The starting design was a nanobody that lay across a mostly helical face of a GatB/YqeY domain-containing protein from an Acidobacteriota bacterium.

Target sequence: MKSREKTTVNVLRMILSDLHNRKIAAGEDLDKEQIVAALRTAVKQRREAAEQFSQGGRQDRAEAELGEIEVIKAYLPKLLESDELSAAVDEAIANTGASLPSDMGKVMGQLMSRYQGRVDGKLANALVRQRLAG

Starting nanobody: QVQLVESGGGSAQPGGSLRLSCAVSGSILFILFLGWFRQAPGKQRELVARISAADGDTNYADSVKGRFTISRDNGWNTVYLQSNSLKPEDSAVYYCNVEAASLADFEEHNYWGQGTQVTVSS

Co-folded model of the target and the binder:
């Protein structure tokens, strides 16, 4: 029962140590975007470790890494839901004046900047591509 | 800064119920634990109930098990104590407690509310 609680607390404390070190290295307070980026990096690193453990036959360690990802995800910004994302995509297209598939980059750039980590990039890309087709 | 504001205290008859609430606000990065402590006159402050923010595991003082329930609202930064079957021995000032990492220094701190009085008539 308590082993998940200990793992959760340990993961959070490791993240706190990393954030503390990043603040020292920067010489200034971290803003929310920098904190979110650090959390997403921590997720990415654990996903990569889980793949390596699984390929090496260590499924128990792979599952431990995946469990730690779920802890970190609890503190990441909540993603836009389907209807919110669709509206955000339409807004970004209008604001950038995009009309052609070659405009994808500027639409995605504004979308990601405006919503700061709340956008599922794969879903957003599909929607923007759909809107700009033809 | 972090602030904890308790509410829901007051007077009750033996066998009655009160629901205590604590609103948590301020520059918090992670909440690790939320809890309720109490202090009766002439006594030391004691743990009543505690809940882990991450997995929801709870811990209760023996004197309140089966009568009190700690809970929280997901994503709302509020912790509750449902206090049923109240006894005169439950009369105390109840304090909200949060163990959390601060956005200001990325360190763990214990934060305390101002306290709310619960009085159960004898």
């Amino acid at each position: 029962m308590k082993s998940r609680e200990k793992t959760t607390v340990n993961v959070l404390r490791m993240i706190l140590s990393d954030l503390h070190n990043r603040k020292i290295a920067a010489g200034e307070d971290l803003d929310k975007e920098q904190i979110v980026a650090a959390l997403r990096t921590a997720v990415k690193q654990r996903r990569e470790a889980a793949e390596q453990f699984s390929q090496g036959g260590r499924q128990d360690r792979a599952e431990a890494e995946l469990g730690e990802i779920e802890v970190i995800k609890a503190y990441l910004p909540k993603l836009l839901e389907s209807d919110e994302l669709s509206a955000a995509v339409d807004e970004a297209i209008a604001n950038t004046g995009a009309s052609l598939p070659s405009d994808m980059g500027k639409v995605m750039g504004q979308l990601m900047s405006r919503y700061q980590g709340r956008v599922d990039g794969k879903l957003a890309n599909a929607l923007v591509r759909q809107r700009l087709a033809g | 800064q972090v602030q904890l504001v308790e509410s829901g205290g007051g007077s009750a008859q033996p066998g009655g119920s009160l629901r205590l609430s604590c609103a948590v606000s301020g520059s918090i990065l992670f909440i690790l634990f939320l809890g309720w402590f109490r202090q009766a006159p002439g006594k030391q402050r004691e743990l009543v109930a505690r809940i882990s923010a991450a997995d929801g595991d709870t811990n209760y003082a023996d004197s309140v098990k089966g009568r009190f329930t700690i809970s929280r609202d997901n994503g709302w930064n509020t912790v509750y104590l449902q206090s049923n079957s109240l006894k005169p021995e439950d009369s105390a000032v109840y304090y909200c407690n949060v163990e959390a990492a601060s956005l200001a220094d990325f360190e763990e701190h214990n934060y305390w509310g101002q306290g709310t009085q619960v009085t159960v008539s004898s």

Residues are numbered sequentially along each chain, without an antibody numbering scheme. All structures and outcomes here are computational predictions, and none came from an assay.

In CDR1, F30, L32 and F33 covered a largely nonpolar strip of the target that included V9, L12, I15, L16 and Y75. CDR2 lay against the target's E5 and T8. In CDR3, E99 and E108 formed salt bridges with the target's R13, while F106 rested farther along the same helix. Each mutant was built from, and compared with, the best design so far, called the reference.

## Mutant 1: F30Q+F33Y

The binder's F30 had rested on the target's L12, I15, L16 and Y75, and F33 on E5 and V9. With both replaced, predicted affinity was lower. The mutant could not be placed reliably on the target. Both substitutions brought polar groups to mostly nonpolar contacts, a plausible cost, though either could have been responsible.

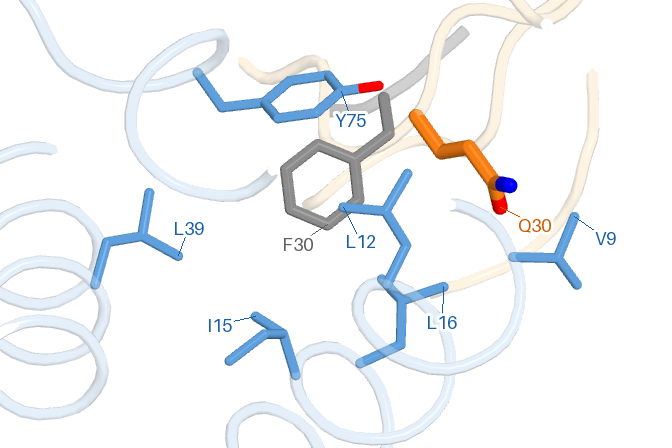
F30Q is shown with target V9, L12, I15, L16, L39 and Y75, with the old side chain in gray, the new one in orange and target residues in blue. Here and below, any dashes link polar atoms that lie close in one sampled model; the text goes by what most predictions agree on, which may be fewer bonds.

## Mutant 2: D55N

D55 in CDR2 lay against the target's E5, putting two negative charges close together. Exchanging it for the neutral amide left predicted affinity about the same, and the reference was kept. N55 only grazed the target's R4 and T8. Any relief of repulsion may have been offset by the lost packing.

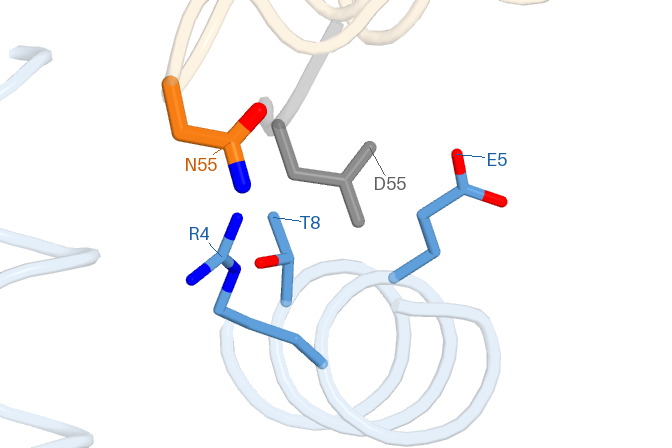
D55N is shown with target R4, E5 and T8.

## Mutant 3: L32V+D57S

The binder's L32 touched the target's L12, and D57 was another acid near E5. The double mutant was inferior by the score, and its position on the target was uncertain. Valine may have been too short to reach L12, but its effect could not be separated from that of D57S.

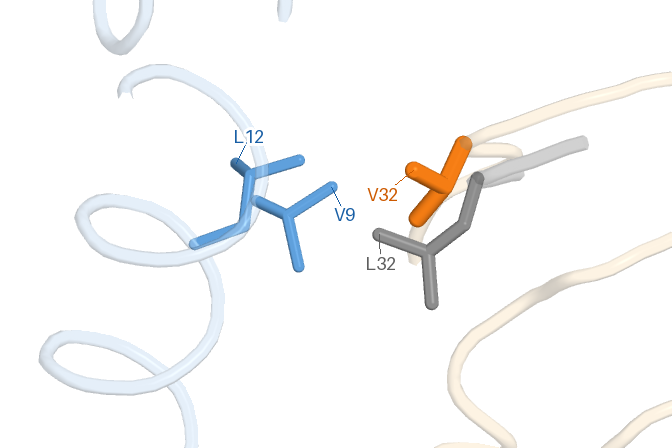
L32V is shown with target V9 and L12.

## Mutant 4: E108D

E108 in CDR3 lay against the target's R13 and L16 and paired with the charge of R13. Shortening it by one methylene made the nanobody less likely to bind, by the model. No dependable binding geometry emerged. Because the charge was preserved, the result suggested that glutamate's reach mattered.

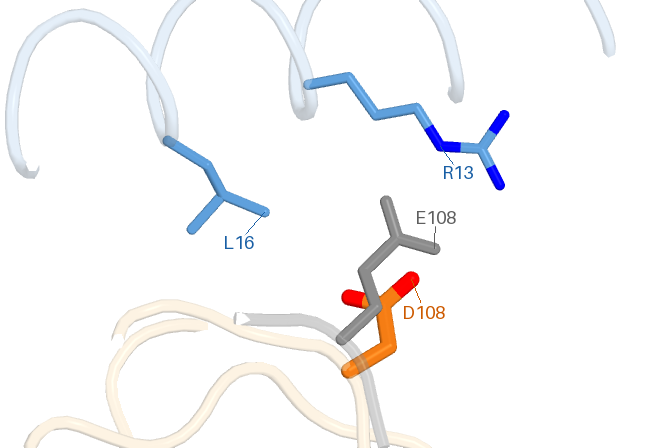
E108D is shown with target R13 and L16.

## Mutant 5: D57N+F106M

The binder's D57 sat near the target's E5, while F106 touched L19, H20, K23, L30 and I35. This mutant was about level by the score and was not carried forward. Its placement was uncertain, so contacts could not explain the result. Methionine, large and nonpolar, may have stood in for the ring.

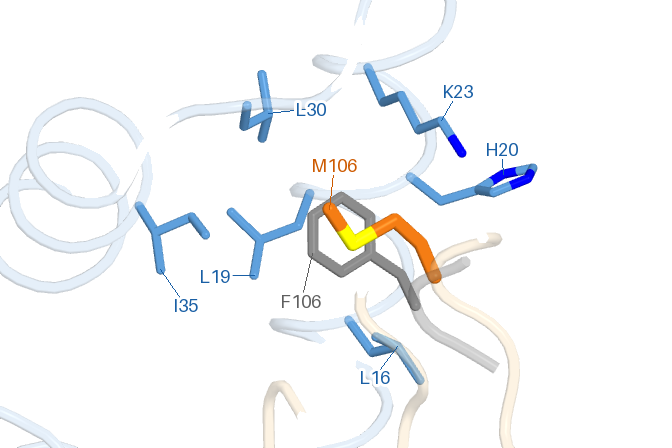
F106M is shown with target L16, L19, H20, K23, L30 and I35.

## Mutant 6: F30P

Here the binder's F30, which covered the target's L12, I15, L16 and Y75, was replaced alone. Predicted affinity fell, and the model found no convincing arrangement of the pair. Proline offers much less nonpolar surface and constrains the backbone. Like glutamine in mutant 1, it probably could not cover this patch as phenylalanine had.

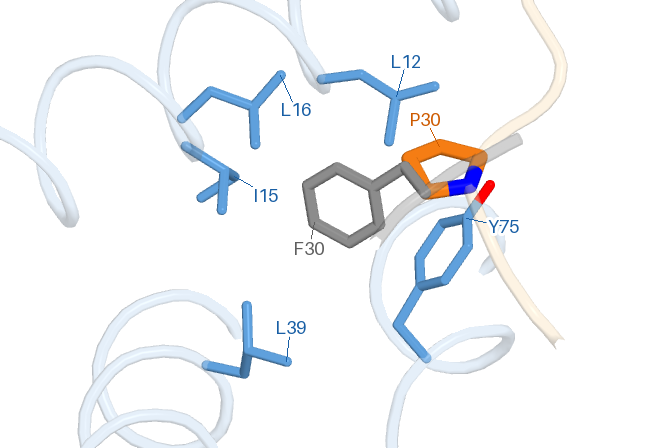
F30P is shown with target L12, I15, L16, L39 and Y75.

## Mutant 7: L29I+S52T

L29 in CDR1 had brushed the target's L16, L19, I35 and Y75, and S52 in CDR2 lay against E5. By the model, this mutant was far more likely to bind, and it became the reference.

The new side chains made little contact themselves: I29 skimmed L19, and T52 skimmed E5 and T8. Elsewhere, the binder's F30 gained contact with the target's L19, D55 with R4, and framework residue W76 with A74. The two β-branched residues may have reseated the loops, though neither was tested alone.

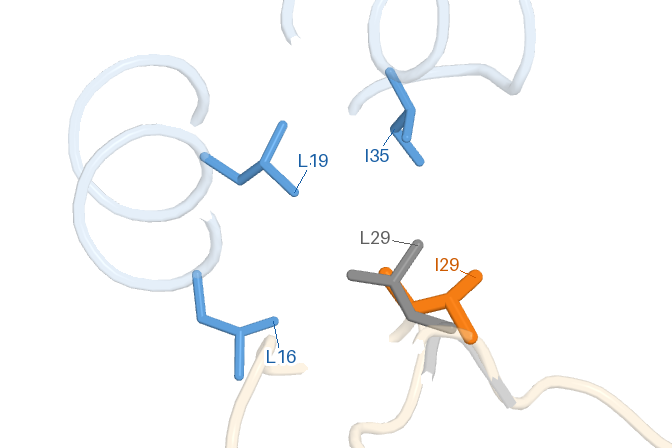
L29I is shown with target L16, L19 and I35.

## Mutant 8: I29S+I31P

In the new reference, the binder's I29 had only slight contact with the target's L19, and the backbone of I31 was hydrogen-bonded to Y75. The mutant proved superior by the score, so both substitutions were carried forward.

P31 kept the hydrogen bond and also packed against Y75, which S29 just grazed. The binder's L32 gained the target's T8, A54 exchanged Y75 for V71, and A101 gained L12. Meanwhile F30 lost L16, and D55 stopped packing against R4. Proline may have stiffened CDR1 in a useful shape, but serine could also have contributed.

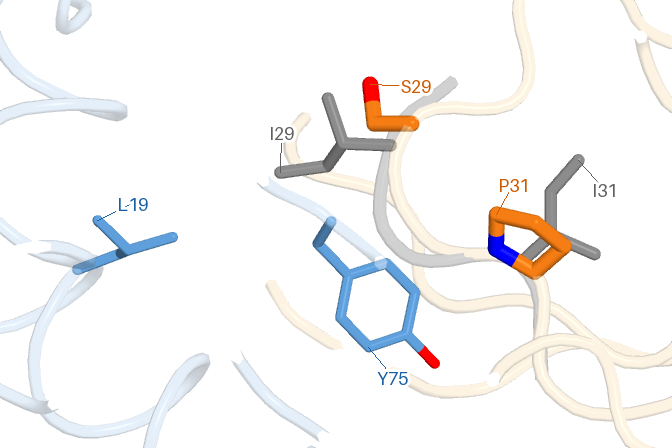
I31P and I29S are shown with target L19 and Y75.

## Mutant 9: L32F+T52S

By now the binder's L32 nestled against the target's T8, V9 and L12, and T52 also leaned on T8. Enlarging the first and trimming the second gave a much lower predicted affinity. The complex could not be modelled with confidence. The ring may have crowded the helix, serine may have given up useful packing, or both.

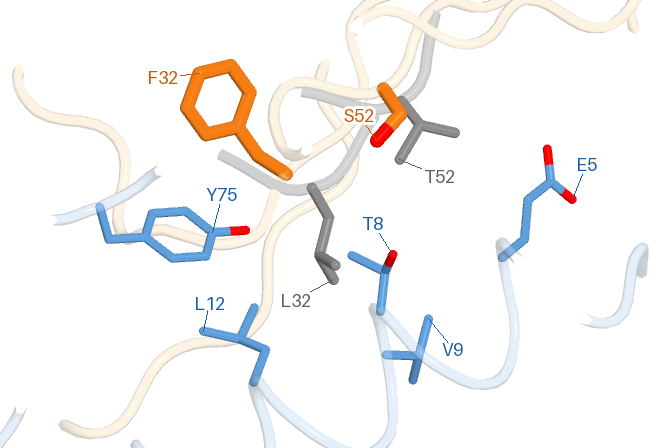
L32F and T52S are shown laid onto the earlier design's pose, with target E5, T8, V9, L12 and Y75.

## Mutant 10: F33L+A101L

The binder's F33 spanned the target's E5 and V9, and A101 in CDR3 faced L12 and L16. With leucine at both positions, the nanobody was far inferior by the score.

L33 retained E5 but lost V9, and L101 touched the same residues as alanine had. The binder's F30 and L103 gained the target's L16, and T52 shifted from T8 to E5. L32 also lost T8, and the binder's R50 lost a salt bridge with E5. Bulk at 101 or the missing ring at 33 may have tilted the nanobody.

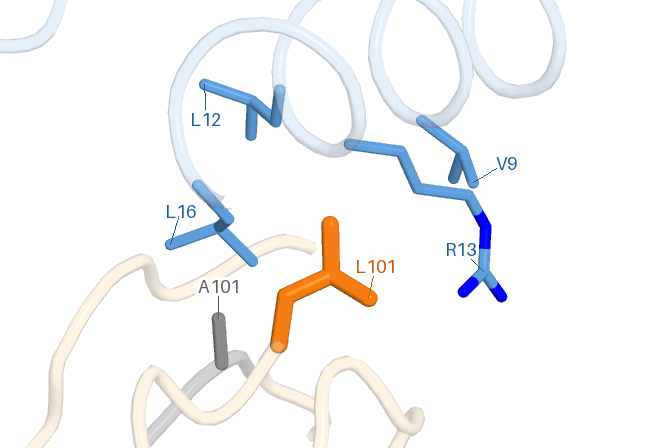
A101L is shown with target V9, L12, R13 and L16.

## Mutant 11: P31L+F33K

These substitutions replaced the binder's P31, which packed on and hydrogen-bonded to the target's Y75, and F33, which covered E5 and V9. Binding became far less likely, by the model, and no trustworthy pose was found. Lysine could in principle have paired with E5, but it was probably a poor cover for V9. Losing proline may also have loosened the loop.

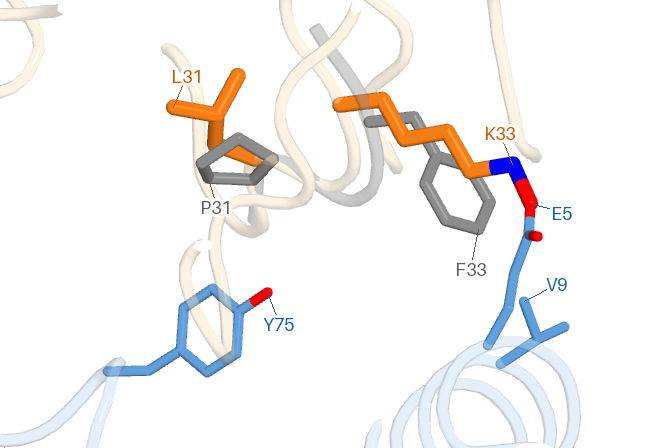
F33K and P31L are shown with target E5, V9 and Y75.

## Mutant 12: D55Q+N59M

In this reference, the binder's D55 formed a salt bridge with the target's R4, and N59 lightly touched K2 and E5. Predicted affinity was essentially unchanged, and the reference stayed.

Q55 reached the target's E70 and V71, while M59 hardly met E5. The binder's A54 gained Y75 and W76 gained A74, but L32 and T52 lost T8, and A101 lost L12. Gains on one helix apparently balanced losses on the other.

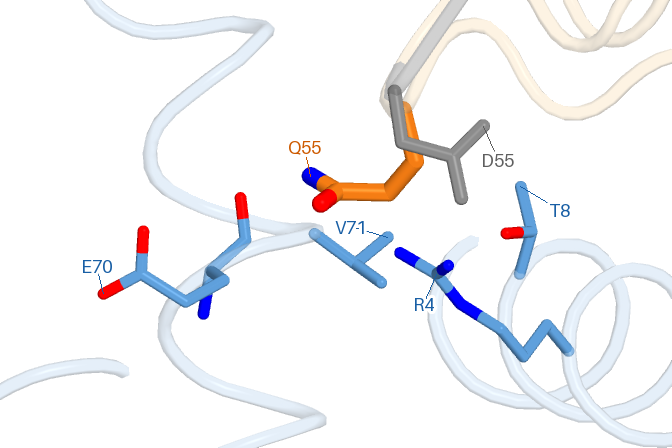
D55Q is shown with target R4, T8, E70 and V71.

## Mutant 13: T52H+F106N

The binder's T52 sat against the target's T8, and F106 lay across L19, H20 and K23. By the score, the mutant was markedly inferior. Its docking was unresolved. Histidine may have been too bulky beside T8, and asparagine too small and polar to replace the ring.

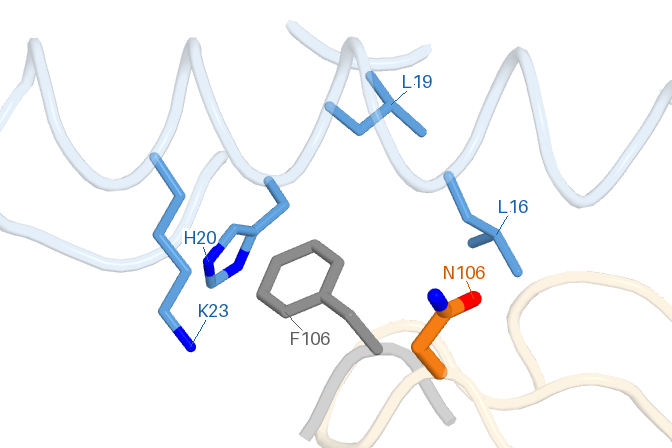
F106N is shown with target L16, L19, H20 and K23.

## Mutant 14: F106N+E108Y

F106N was next combined with replacement of the binder's E108, which packed against and paired with the target's R13. Predicted affinity dropped sharply.

N106 touched and hydrogen-bonded to H20 but lost L19 and K23, while Y108 lay on L12 instead of R13. The binder's A54 gained the target's Y75 and L103 gained L19, but F33 lost V9 and A101 lost L12. The new contacts seemingly could not repay the loss of both aromatic packing and a salt bridge.

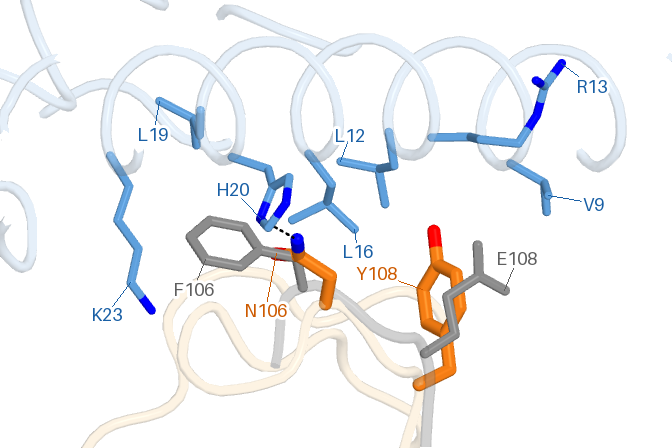
F106N and E108Y are shown with target V9, L12, R13, L16, L19, H20 and K23.

## Mutant 15: D55T

The binder's D55, the salt-bridge partner of the target's R4, was changed alone to threonine. Predicted affinity was higher, and this mutant became the reference.

T55 made only glancing contact with R4, T8 and V71, but the binder's A54 gained the target's Y75 and N59 gained a hydrogen bond to E5. Neutrality alone seemed an insufficient explanation, since asparagine and glutamine had brought no gain in other backgrounds. Threonine's compact, branched shape may have let its neighbors settle better.

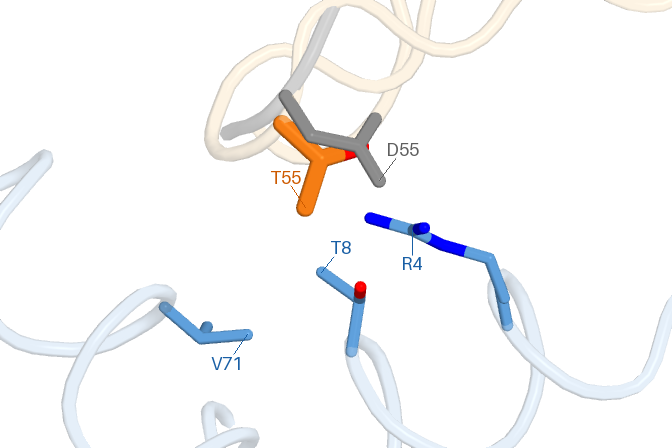
D55T is shown with target R4, T8 and V71.

## Mutant 16: R50S

The binder's R50, at the start of CDR2, formed a salt bridge with the target's E5. The serine mutant was less likely to bind, by the model, and was set aside.

S50 had no persistent contact with the target, and the binder's N59 lost both its packing on K2 and its hydrogen bond to E5. Arginine therefore appeared to supply a charge pair and to support the neighboring polar contacts.

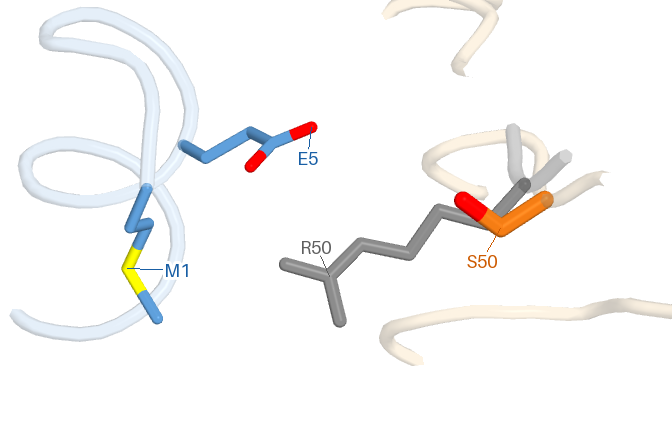
R50S is shown with target M1 and E5.

## What the predictions favored

The best design was mutant 15, which differed from the start by L29S+I31P+S52T+D55T. Its predicted affinity was far higher than the starting design's, and its interface was modelled with confidence.

Final nanobody: QVQLVESGGGSAQPGGSLRLSCAVSGSISFPLFLGWFRQAPGKQRELVARITAATGDTNYADSVKGRFTISRDNGWNTVYLQSNSLKPEDSAVYYCNVEAASLADFEEHNYWGQGTQVTVSS

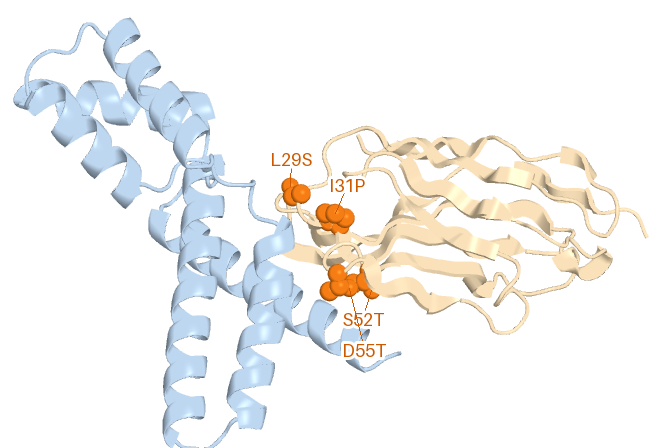
The whole final complex is shown with the target in pale blue, the binder in pale orange and the side chains that differ from the start as orange spheres.

The predictions favored nonpolar cover along the target's exposed helix. The binder's F30 lay on L12, I15, L19 and Y75, L32 on T8, V9 and L12, and F33 on E5 and V9. Farther along, small A101 faced L12 and L16, and F106 covered L19, H20 and K23. Methionine appeared tolerable at 106, whereas both asparagine mutants fared badly. P31 held the target's Y75 through a backbone hydrogen bond, and compact threonines suited positions 52 and 55 near T8.

At the edges, the model favored long, complementary charged side chains: the binder's R50 for the target's E5, and E108 for R13. The binder's D57 also paired with R4, and N59 hydrogen-bonded to E5.

The clearest changes to avoid, each tested alone, were proline at 30 and shortening the charged side chains at 50 or 108. Paired substitutions further cautioned against polar residues at 30, resizing L32, replacing F33, and adding bulk at 52 or 101.